Target: SnoaL-like domain-containing protein, from Bacteroidota (the sequence may be one domain of it): MSTKCYIILLMMITTFSCSEEKKKDSIDVNAITKEVTEVFDDYVNQVNSKGINGVDFYFSKDSRFYWIEDGIKQYPNRDSLLNAIEAFYPTVKTINLKASKVDVEVLDSNTVMLYVEYVEDISLNAGYAFTLDGAMTILTVKEDSSWKFLIGHSSIKKPRGNY
Starting binder, a minibinder of 85 residues: MKLSEKDREEVKKQLEELLEEVKDMMGPEAVEKVMERAKNNPKFLEELMKAVKFVKELFEKSPPSPMVLRLMFRDGVEQLEKEAS

Modelled complex:
């Protein structure tokens, strides 16, 4: 094989590599938005059925997990959140979570920020009832072919001190 | 069901502890409104004391988060007013 043939072959390989790199940068935002929206809707359905075993599925096992409520890192890890859910749900008579707005911001192929406006009506077995009416942001990551909630921040519409 | 005298004294202590926590989270104005209502309405006070006892017993293993507690206070007061009227 002559030296000239080797040089031409090498140039052809580098040219094809450049073309393929441009294609790798595209993200199908519509497909990801659909996938994440379906996961969030499934989560809402699971909450409304009081299915604690299914609710844990939606929360990331990554050690960086945490959840903030009204300025407090109330759940510094996944287990602290799930333990609170497990203790609370047996006291619940009815729960109705409704999202009035679900915005999906695709950051990359494996990372999404959710913005959710919601109303959650809760009644307890003893006849007490209360409503969470607020918003949350959820850093949502793709893990092992499924989308999981990694970091969340929940707040209510009526700021602290305005009761 | 009416509270016994022993139960009323224990619930009163629990109410005072709860109101100090809520005061820090919600501000003194919210607590003052509830206390003023309780002073002027014995039926409201009785129902509030029952509710505090129930909430403390219900969440003994896993108390509600501060966010949830604030909402329970707000909506619980509104519900008690309806029941006491």
């Amino acid at each position: 094989m002559s030296t000239k043939c080797y040089i031409i072959l090498l140039m052809m390989i580098t040219t094809f590599s450049c073309s393929e790199e441009k294609k790798k940068d595209s993200i199908d935002v519509n497909a990801i938005t659909k996938e994440v929206t379906e996961v969030f809707d499934d989560y809402v359905n699971q909450v409304n059925s009081k299915g604690i075993n299914g609710v844990d599925f939606y929360f990331s096992k990554d050690s960086r997990f945490y959840w903030i409520e009204d300025g407090i890192k109330q759940y510094p890890n996944r287990d602290s959140l799930l333990n609170a859910i497990e203790a609370f749900y047996p006291t619940v008579k009815t729960i109705n979570l409704k999202a009035s707005k679900v915005d999906v911001e695709v950051l990359d192929s494996n990372t999404v920020m959710l913005y959710v406006e919601y109303v959650e009506d809760i009644s307890l077995n003893a006849g007490y009832a209360f409503t969470l009416d607020g918003a949350m942001t959820i850093l949502t990551v793709k893990e092992d072919s499924s989308w999981k909630f990694l970091i969340g921040h929940s707040s209510i519409k009526k700021p602290r001190g305005n009761y | 069901m009416k509270l016994s005298e022993k139960d009323r004294e224990e619930v009163k202590k629990q109410l005072e502890e709860l109101l100090e926590e809520v005061k820090d989270m919600m501000g003194p104005e919210a607590v003052e409104k509830v206390m003023e209502r309780a002073k002027n309405n014995p039926k409201f006070l009785e129902e509030l004391m029952k509710a505090v006892k129930f909430v403390k017993e219900l969440f003994e293993k896993s108390p509600p988060s501060p966010m949830v507690l604030r909402l329970m206070f707000r909506d619980g007061v509104e519900q008690l007013e309806k029941e006491a009227s």

Every structure and every verdict on binding here is computed; nothing has been measured in the laboratory.

## Mutant 1: M25E, R74E

Two edits go into the starting design, which is the first incumbent. M25, on the binder's helix 1, makes no consistent contact with the target. R74, on helix 4, hydrogen-bonds through its side chain to the backbone of the target's T131 and lies against the target's Y163. Both positions become glutamate.

The mutant is predicted to bind worse, and the incumbent stays. The model cannot settle on a placement for it, so there are no new contacts to read. At position 74 the edit swaps a long positive side chain for a shorter negative one, which probably costs the contacts with T131 and Y163. The share owed to M25E cannot be separated.

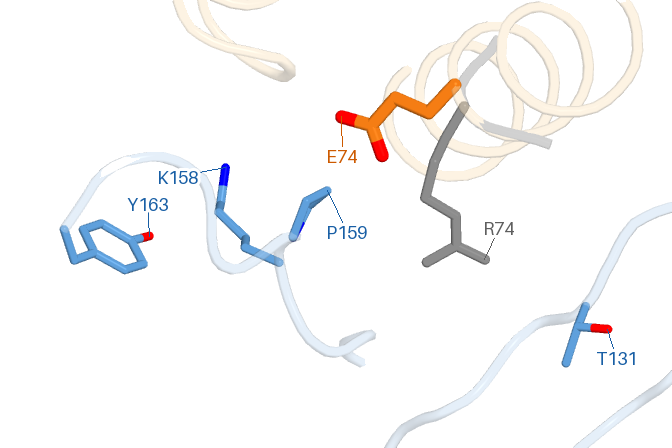
Close-up of R74E, with the old side chain in gray, the new one in orange and the target's T131, K158, P159 and Y163 in blue. Only one of the repeated predictions is pictured each time, with dashes for its possible hydrogen bonds; the text follows the consensus of the predictions, so the two can differ.

## Mutant 2: K33F, F54A

K33, on the binder's helix 2, only grazes the target's Y163. F54, on helix 3, lays its aromatic ring against the target's A126 and Y128. The edits put an aromatic residue at 33 and take one away at 54.

There is no real change in predicted binding, so the incumbent is kept. F33 finds no consistent partner on the target, A54 keeps only a marginal touch on A126, and the binder's M26 loses its contact with Y163. On contacts alone a decline would be expected, and they do not explain why none appears.

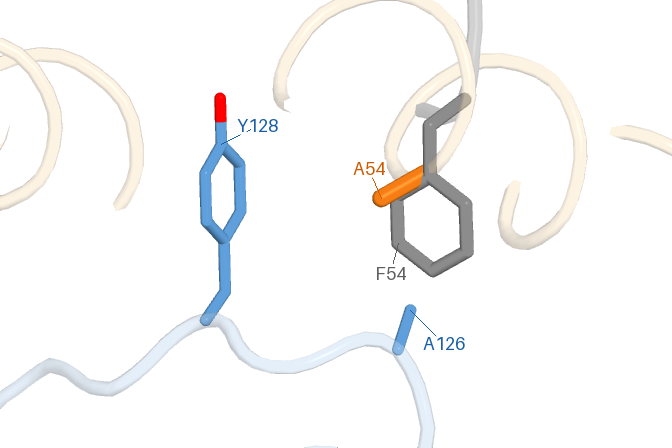
Close-up of F54A beside the target's A126 and Y128.

## Mutant 3: E83R

This is a single edit near the end of the binder's helix 4. E83 has no consistent contact with the target, and arginine replaces its negative charge with a positive one on a longer side chain.

The mutant is predicted to bind much better and becomes the incumbent. R83 now hydrogen-bonds through its side chain to the backbone of the target's G127 and rests against the target's Y128, while the binder's Q79 gains contact with the target's A129. The likely reason is reach: arginine is long and rich in hydrogen-bonding groups, so it can use a stretch of target that glutamate leaves alone. As the only edit, it earns the credit.

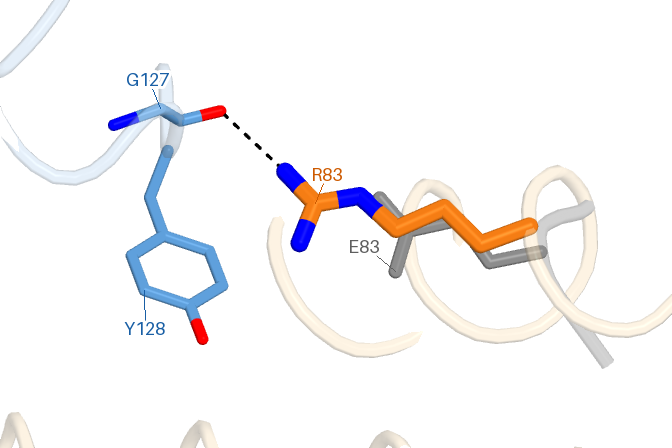
Close-up of E83R with the target's G127 and Y128.

## Mutant 4: E47D

E47 sits on the binder's helix 3 and has no consistent contact with the target. The edit to aspartate keeps the negative charge and shortens the side chain by one carbon.

Predicted binding is much worse, and the R83 design remains the incumbent. The model finds no dependable placement for this mutant. Nothing in the contacts explains so large a drop from so small an edit at a position that does not touch the target.

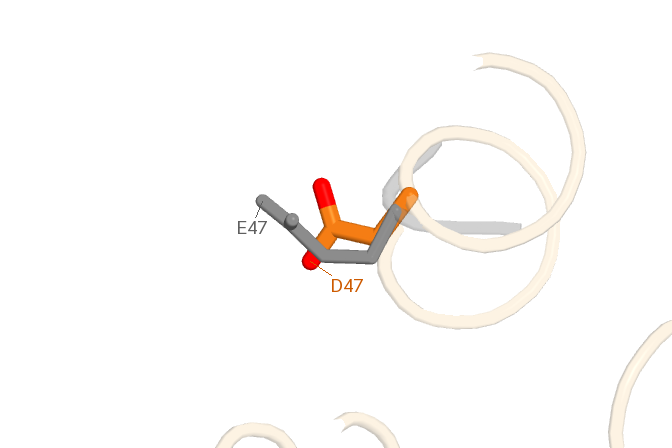
Close-up of E47D, with the mutant laid onto the earlier design's pose and no target residue close enough to be drawn.

## Mutant 5: F73K, E78D

Both edits fall on the binder's helix 4. F73 rests its ring against the target's Y163, and E78 has no consistent contact. Lysine replaces the phenylalanine, and aspartate replaces the glutamate.

The pair is predicted to bind much worse, so it is set aside. Neither K73 nor D78 holds a consistent contact. Elsewhere on the binder, F54 reaches the target's T91, K61 reaches A87, and the backbone of P64 hydrogen-bonds to Q74. Against that, S65 loses its packing on Q74, R74 its hydrogen bond to the backbone of T131, and D75 its contact with F130. Trading an aromatic ring for a charged chain beside a tyrosine probably hurts, though E78D may contribute.

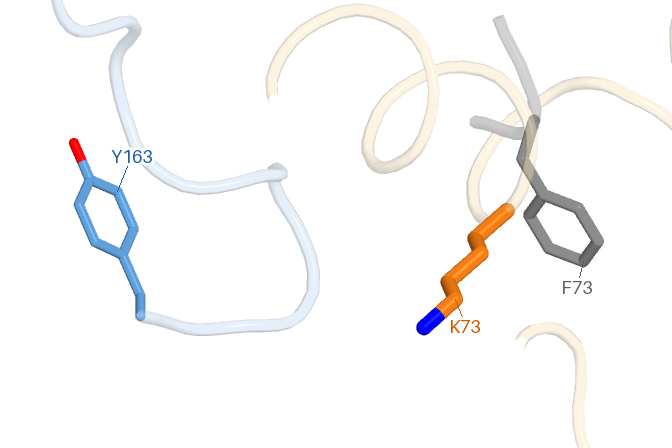
Close-up of F73K next to the target's Y163.

## Mutant 6: S65E, R83Q

S65, in the loop before the binder's helix 4, hydrogen-bonds to the target's E69 and sits against the target's Q74. R83 holds the backbone of G127 and lies along Y128. The edits place a larger, acidic side chain at 65 and a neutral, shorter one at 83.

This mutant is predicted to bind much worse, and the incumbent is unchanged. No reliable placement emerges. A glutamate at 65 would bring a second negative charge up to the target's E69, where repulsion is expected, but the loss of R83 comes with it and the two effects cannot be told apart.

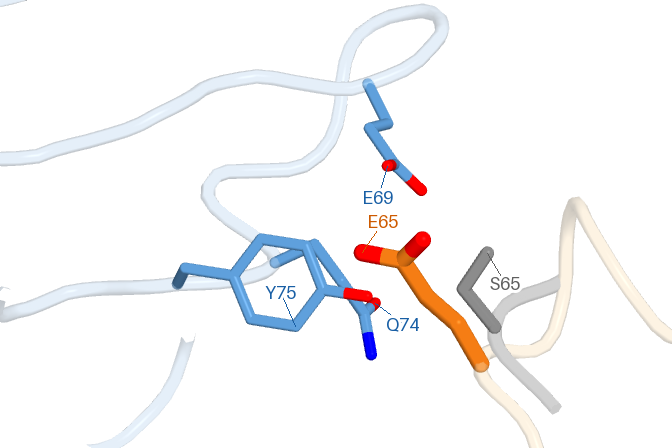
Close-up of S65E, with the mutant laid onto the earlier design's pose, near the target's E69, Q74 and Y75.

## Mutant 7: A30H, R83L

A30, on the binder's helix 2, rests against the target's Y163, and R83 makes the same contacts with G127 and Y128 as before. Histidine brings bulk and polarity to 30. Leucine leaves 83 nonpolar.

Again the mutant is predicted to bind much worse, and it is not carried forward. Its placement is too uncertain to show contacts. Leucine has no side-chain group that can hydrogen-bond to the backbone of G127, which may be part of the loss, and A30H may be the rest.

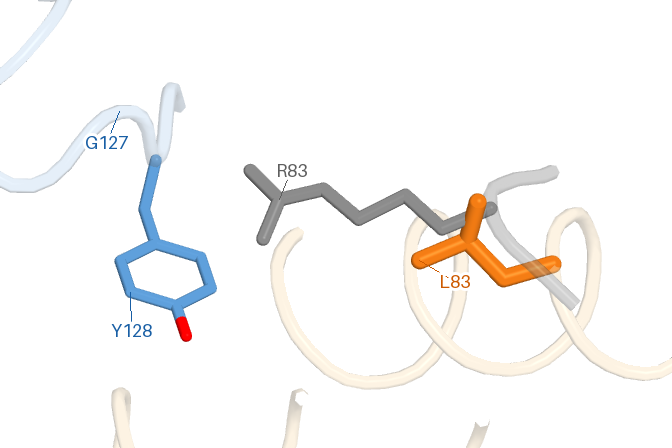
Close-up of R83L with the target's G127 and Y128.

## Mutant 8: K50I, F54M

Both edits lie on the binder's helix 3. K50 only skims the target's Y128, whereas F54 now covers the target's L124, A126 and Y128. Each becomes a nonpolar, nonaromatic residue.

Predicted binding is about level with the incumbent, which stays in place. I50 has no consistent contact, and M54 keeps only A126. Methionine is still nonpolar, so it may suit this greasy patch well enough even while covering less of it.

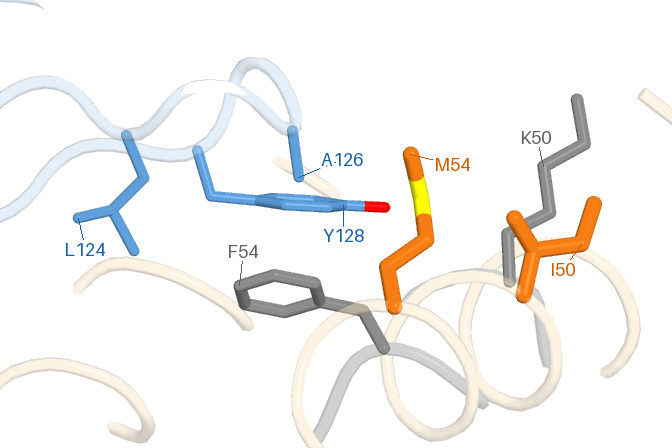
Close-up of F54M and K50I around the target's L124, A126 and Y128.

## Mutant 9: A51L, F54Y

Helix 3 is edited again. A51 sits against the target's Y128 and also hydrogen-bonds to it through its own backbone. F54 covers L124, A126 and Y128. Leucine enlarges position 51, and tyrosine adds a hydroxyl at 54 while keeping the ring.

The mutant is predicted to bind better and is the new incumbent. L51 and Y54 keep all the contacts of the residues they replace. The binder's L71 gains the target's F130, while Q79 gives up A129 and R83 gives up its packing on Y128. A larger nonpolar side chain at 51 probably covers Y128 more fully, but the two edits arrive together and share the credit.

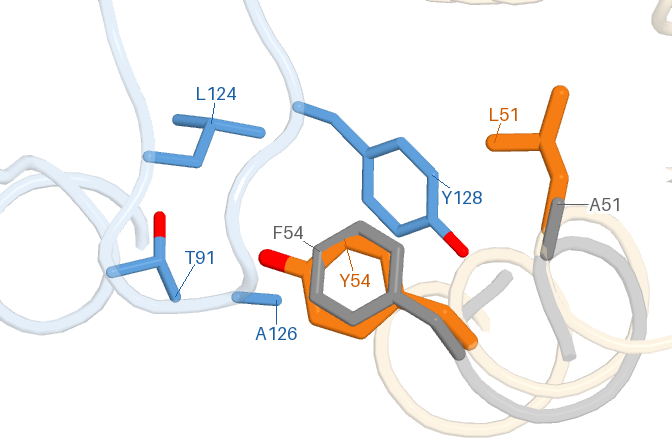
Close-up of F54Y and A51L with the target's T91, L124, A126 and Y128.

## Mutant 10: P64G, D75I

P64, in the binder's loop before helix 4, has no consistent contact at this stage. D75, on helix 4, rests against the target's F130 and hydrogen-bonds through its side chain to the backbone of T131. The edits bring in flexible glycine and nonpolar isoleucine.

The outcome is predicted to be much worse binding, and the incumbent holds. The model gives no trustworthy placement. Isoleucine's side chain cannot hydrogen-bond to T131, a plausible cause, though P64G could also matter.

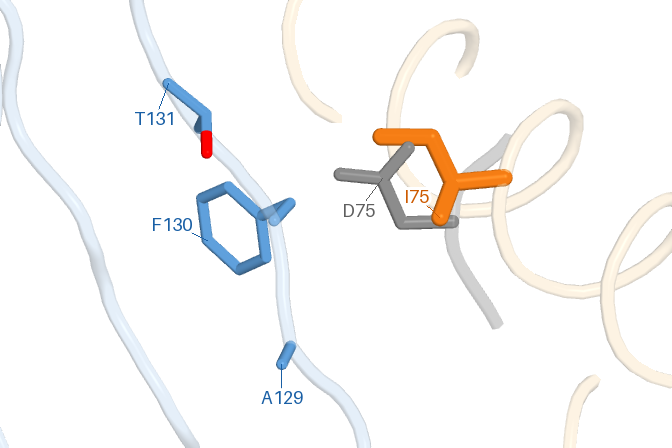
Close-up of D75I near the target's A129, F130 and T131.

## Mutant 11: M67P

M67, near the start of the binder's helix 4, lies against the target's E69, D70 and I156. Proline, its replacement here, is shorter and rigid.

Alone, this edit is predicted to make binding much worse, so M67 remains. P67 still meets D70 and I156, but the whole binder shifts. L58 gains T91 and R74 gains Y163, while S65 loses both its hydrogen bond to E69 and its packing on Q74, and V68 loses F130. Proline's rigid ring may disturb the local backbone, which would fit losses at neighboring residues.

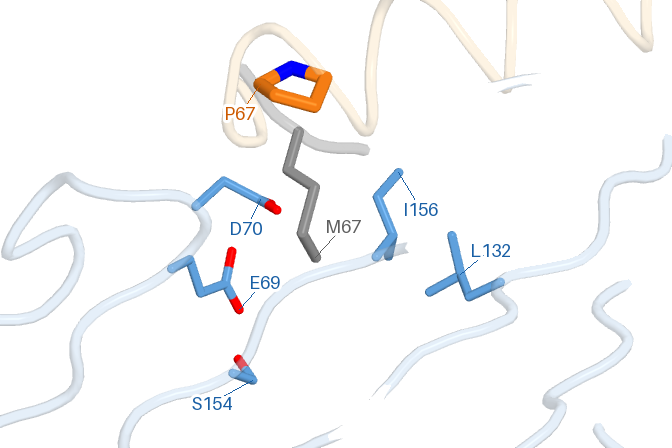
Close-up of M67P with the target's E69, D70, L132, S154 and I156.

## Mutant 12: D75L, R83K

D75 has its contact with F130 and its hydrogen bond to the backbone of T131. R83 still hydrogen-bonds to the backbone of G127. Leucine makes 75 nonpolar, and lysine keeps the positive charge at 83.

Much worse binding is predicted, and neither edit is kept. No clear placement is found. Leucine, like isoleucine, cannot supply the side-chain hydrogen bond to T131, but how much R83K adds is unknown.

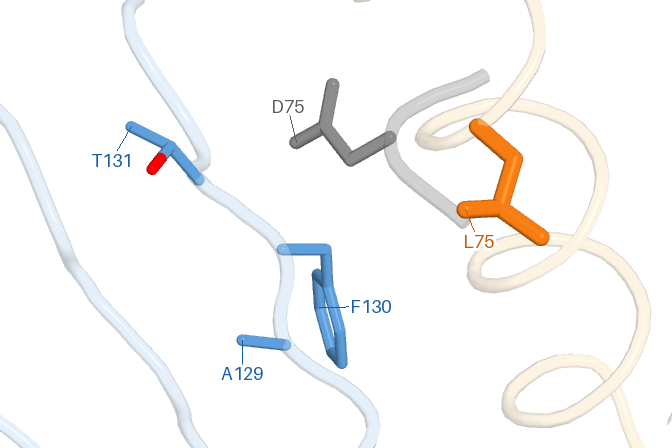
Close-up of D75L, with the mutant laid onto the earlier design's pose, near the target's A129, F130 and T131.

## Mutant 13: E47D, M72I

E47D returns, now in the incumbent with L51 and Y54, and again at a position without consistent contact. Its partner is M72, on the binder's helix 4, which rests against the target's F130 and becomes isoleucine.

This pair is predicted to bind better and takes over as the incumbent. D47 still touches nothing consistently. I72 now meets F88, L124 and F130, and L58 gains F88, while R74 loses its hydrogen bond to the backbone of T131. A compact nonpolar side chain probably suits this nonpolar pocket. The new contacts gather around 72, yet E47D cannot be ruled out as a contributor.

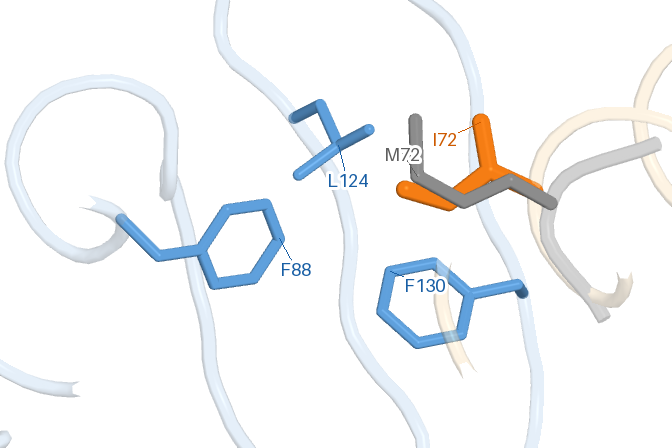
Close-up of M72I among the target's F88, L124 and F130.

## Mutant 14: L71Y, D75Q

L71, on the binder's helix 4, sits against the target's F130, L132 and I156. D75 holds the backbone of T131 and rests on F130. Tyrosine adds size and a hydroxyl at 71, and glutamine removes the charge at 75.

The mutant is predicted to bind much worse, leaving the I72 design as the incumbent. Its placement is unresolved. The larger, more polar tyrosine may fit poorly among these nonpolar residues, but D75Q shares the result.

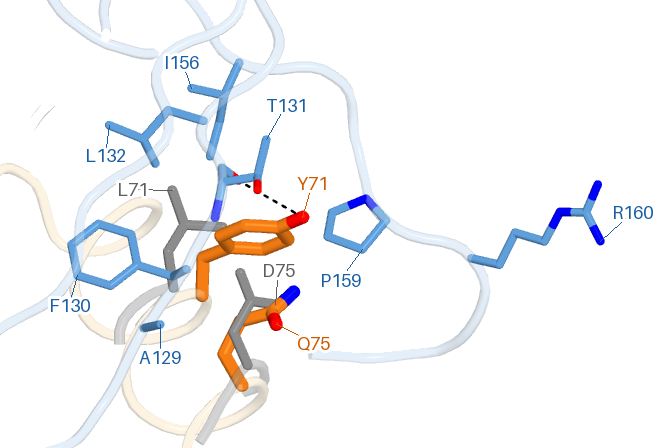
Close-up of L71Y and D75Q with the target's A129, F130, T131, L132, I156, P159 and R160.

## Mutant 15: K50E, D75Q

K50 has only a passing touch on the target's Y128, and D75 has its usual contacts with F130 and T131. Glutamate reverses the charge at 50, and glutamine neutralizes 75.

Predicted binding is worse, though not drastically, and the incumbent stays. E50 still merely grazes Y128. Q75 keeps both the contact with F130 and the side-chain hydrogen bond to the backbone of T131. The contacts therefore do not explain the decline.

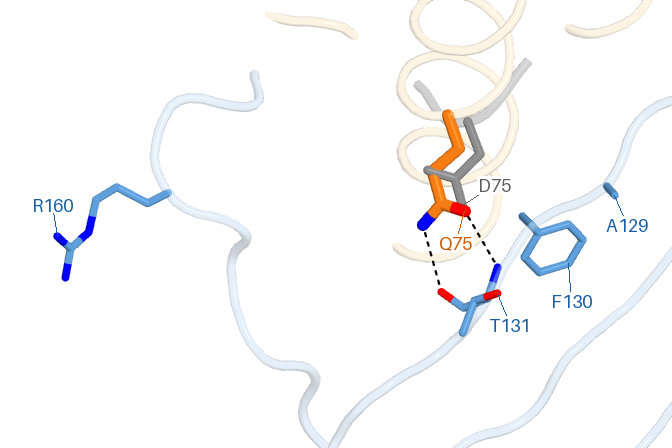
Close-up of D75Q near the target's A129, F130, T131 and R160.

## Mutant 16: E78P

E78 lies well inside the binder's helix 4 and has no consistent contact with the target. The single edit is to proline.

The mutant is predicted to bind much worse and is dropped. P78 touches nothing consistently either, but the binder's position shifts: R74 regains its hydrogen bond to the backbone of T131, while I72 loses F88 and L124. Proline cannot donate the backbone hydrogen bond that a helix normally uses, so a disturbed helix is the likely cause.

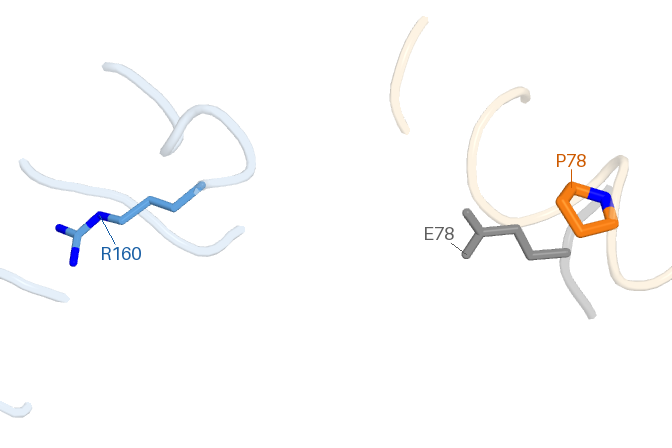
Close-up of E78P, with the target's R160 drawn.

## Mutant 17: M25A

In the current incumbent, M25 on the binder's helix 1 rests against the target's P159. Alanine cuts the side chain down to a single methyl group.

The mutant is predicted to bind worse, so M25 stays. A25 no longer reaches the target consistently. The loss of nonpolar surface beside P159 is the probable reason.

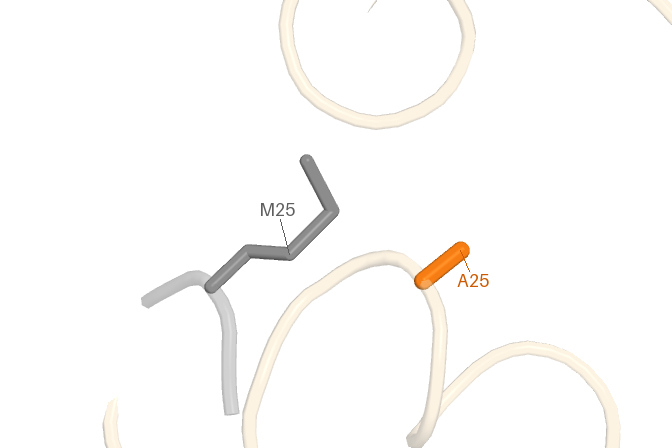
Close-up of M25A, with the old binder laid onto the new pose and no target residue close enough to be drawn.

## The final design

The best design is the incumbent set by mutant 13, carrying E47D, A51L, F54Y, M72I and E83R. It is predicted to bind much better than the starting design, and its modelled interface is confident.

Final binder: MKLSEKDREEVKKQLEELLEEVKDMMGPEAVEKVMERAKNNPKFLEDLMKLVKYVKELFEKSPPSPMVLRLIFRDGVEQLEKRAS

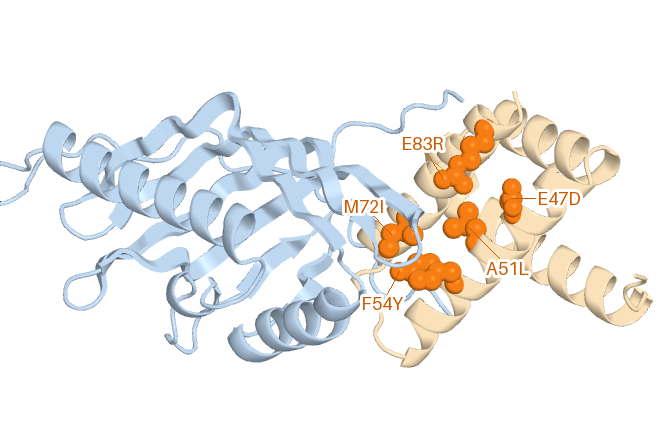
The whole final complex, with the target in pale blue, the binder in pale orange and the side chains that differ from the start as orange spheres.

## What this target wants from a binder

The predictions favor a nonpolar face on the binder's helices 3 and 4, set against the target's F88, L124, A126, Y128, F130, L132 and I156. Positions 51, 54, 58, 68, 71 and 72 carry most of it. Leucine at 51 and isoleucine at 72 look favorable, though each came with a partner edit. Position 54 is tolerant: alanine and methionine appeared in mutants that held level, and tyrosine in one that improved. Tyrosine at 71 is a doubtful choice, tested only alongside D75Q.

Around that face, a few positions call for polar groups. Aspartate at 75 is the safest choice, since every mutant that replaced it fell, although each carried a second edit and glutamine kept the contacts. A small polar residue such as serine at 65 suits the target's E69, where another acid is a risk. Arginine at 83 has the clearest support, having improved the prediction alone. Glutamine, leucine and lysine there all appeared in much weaker mutants, always with a partner. Even so, R83 is not among the final model's listed contacts, so its role there is uncertain.

At the edge, position 25 favors a nonpolar side chain long enough to reach P159. Proline is best avoided at 67 and 78 in helix 4, even where the original residue does not touch the target. Position 47 remains unresolved: the same edit fell sharply alone, then formed part of an improvement in a later design.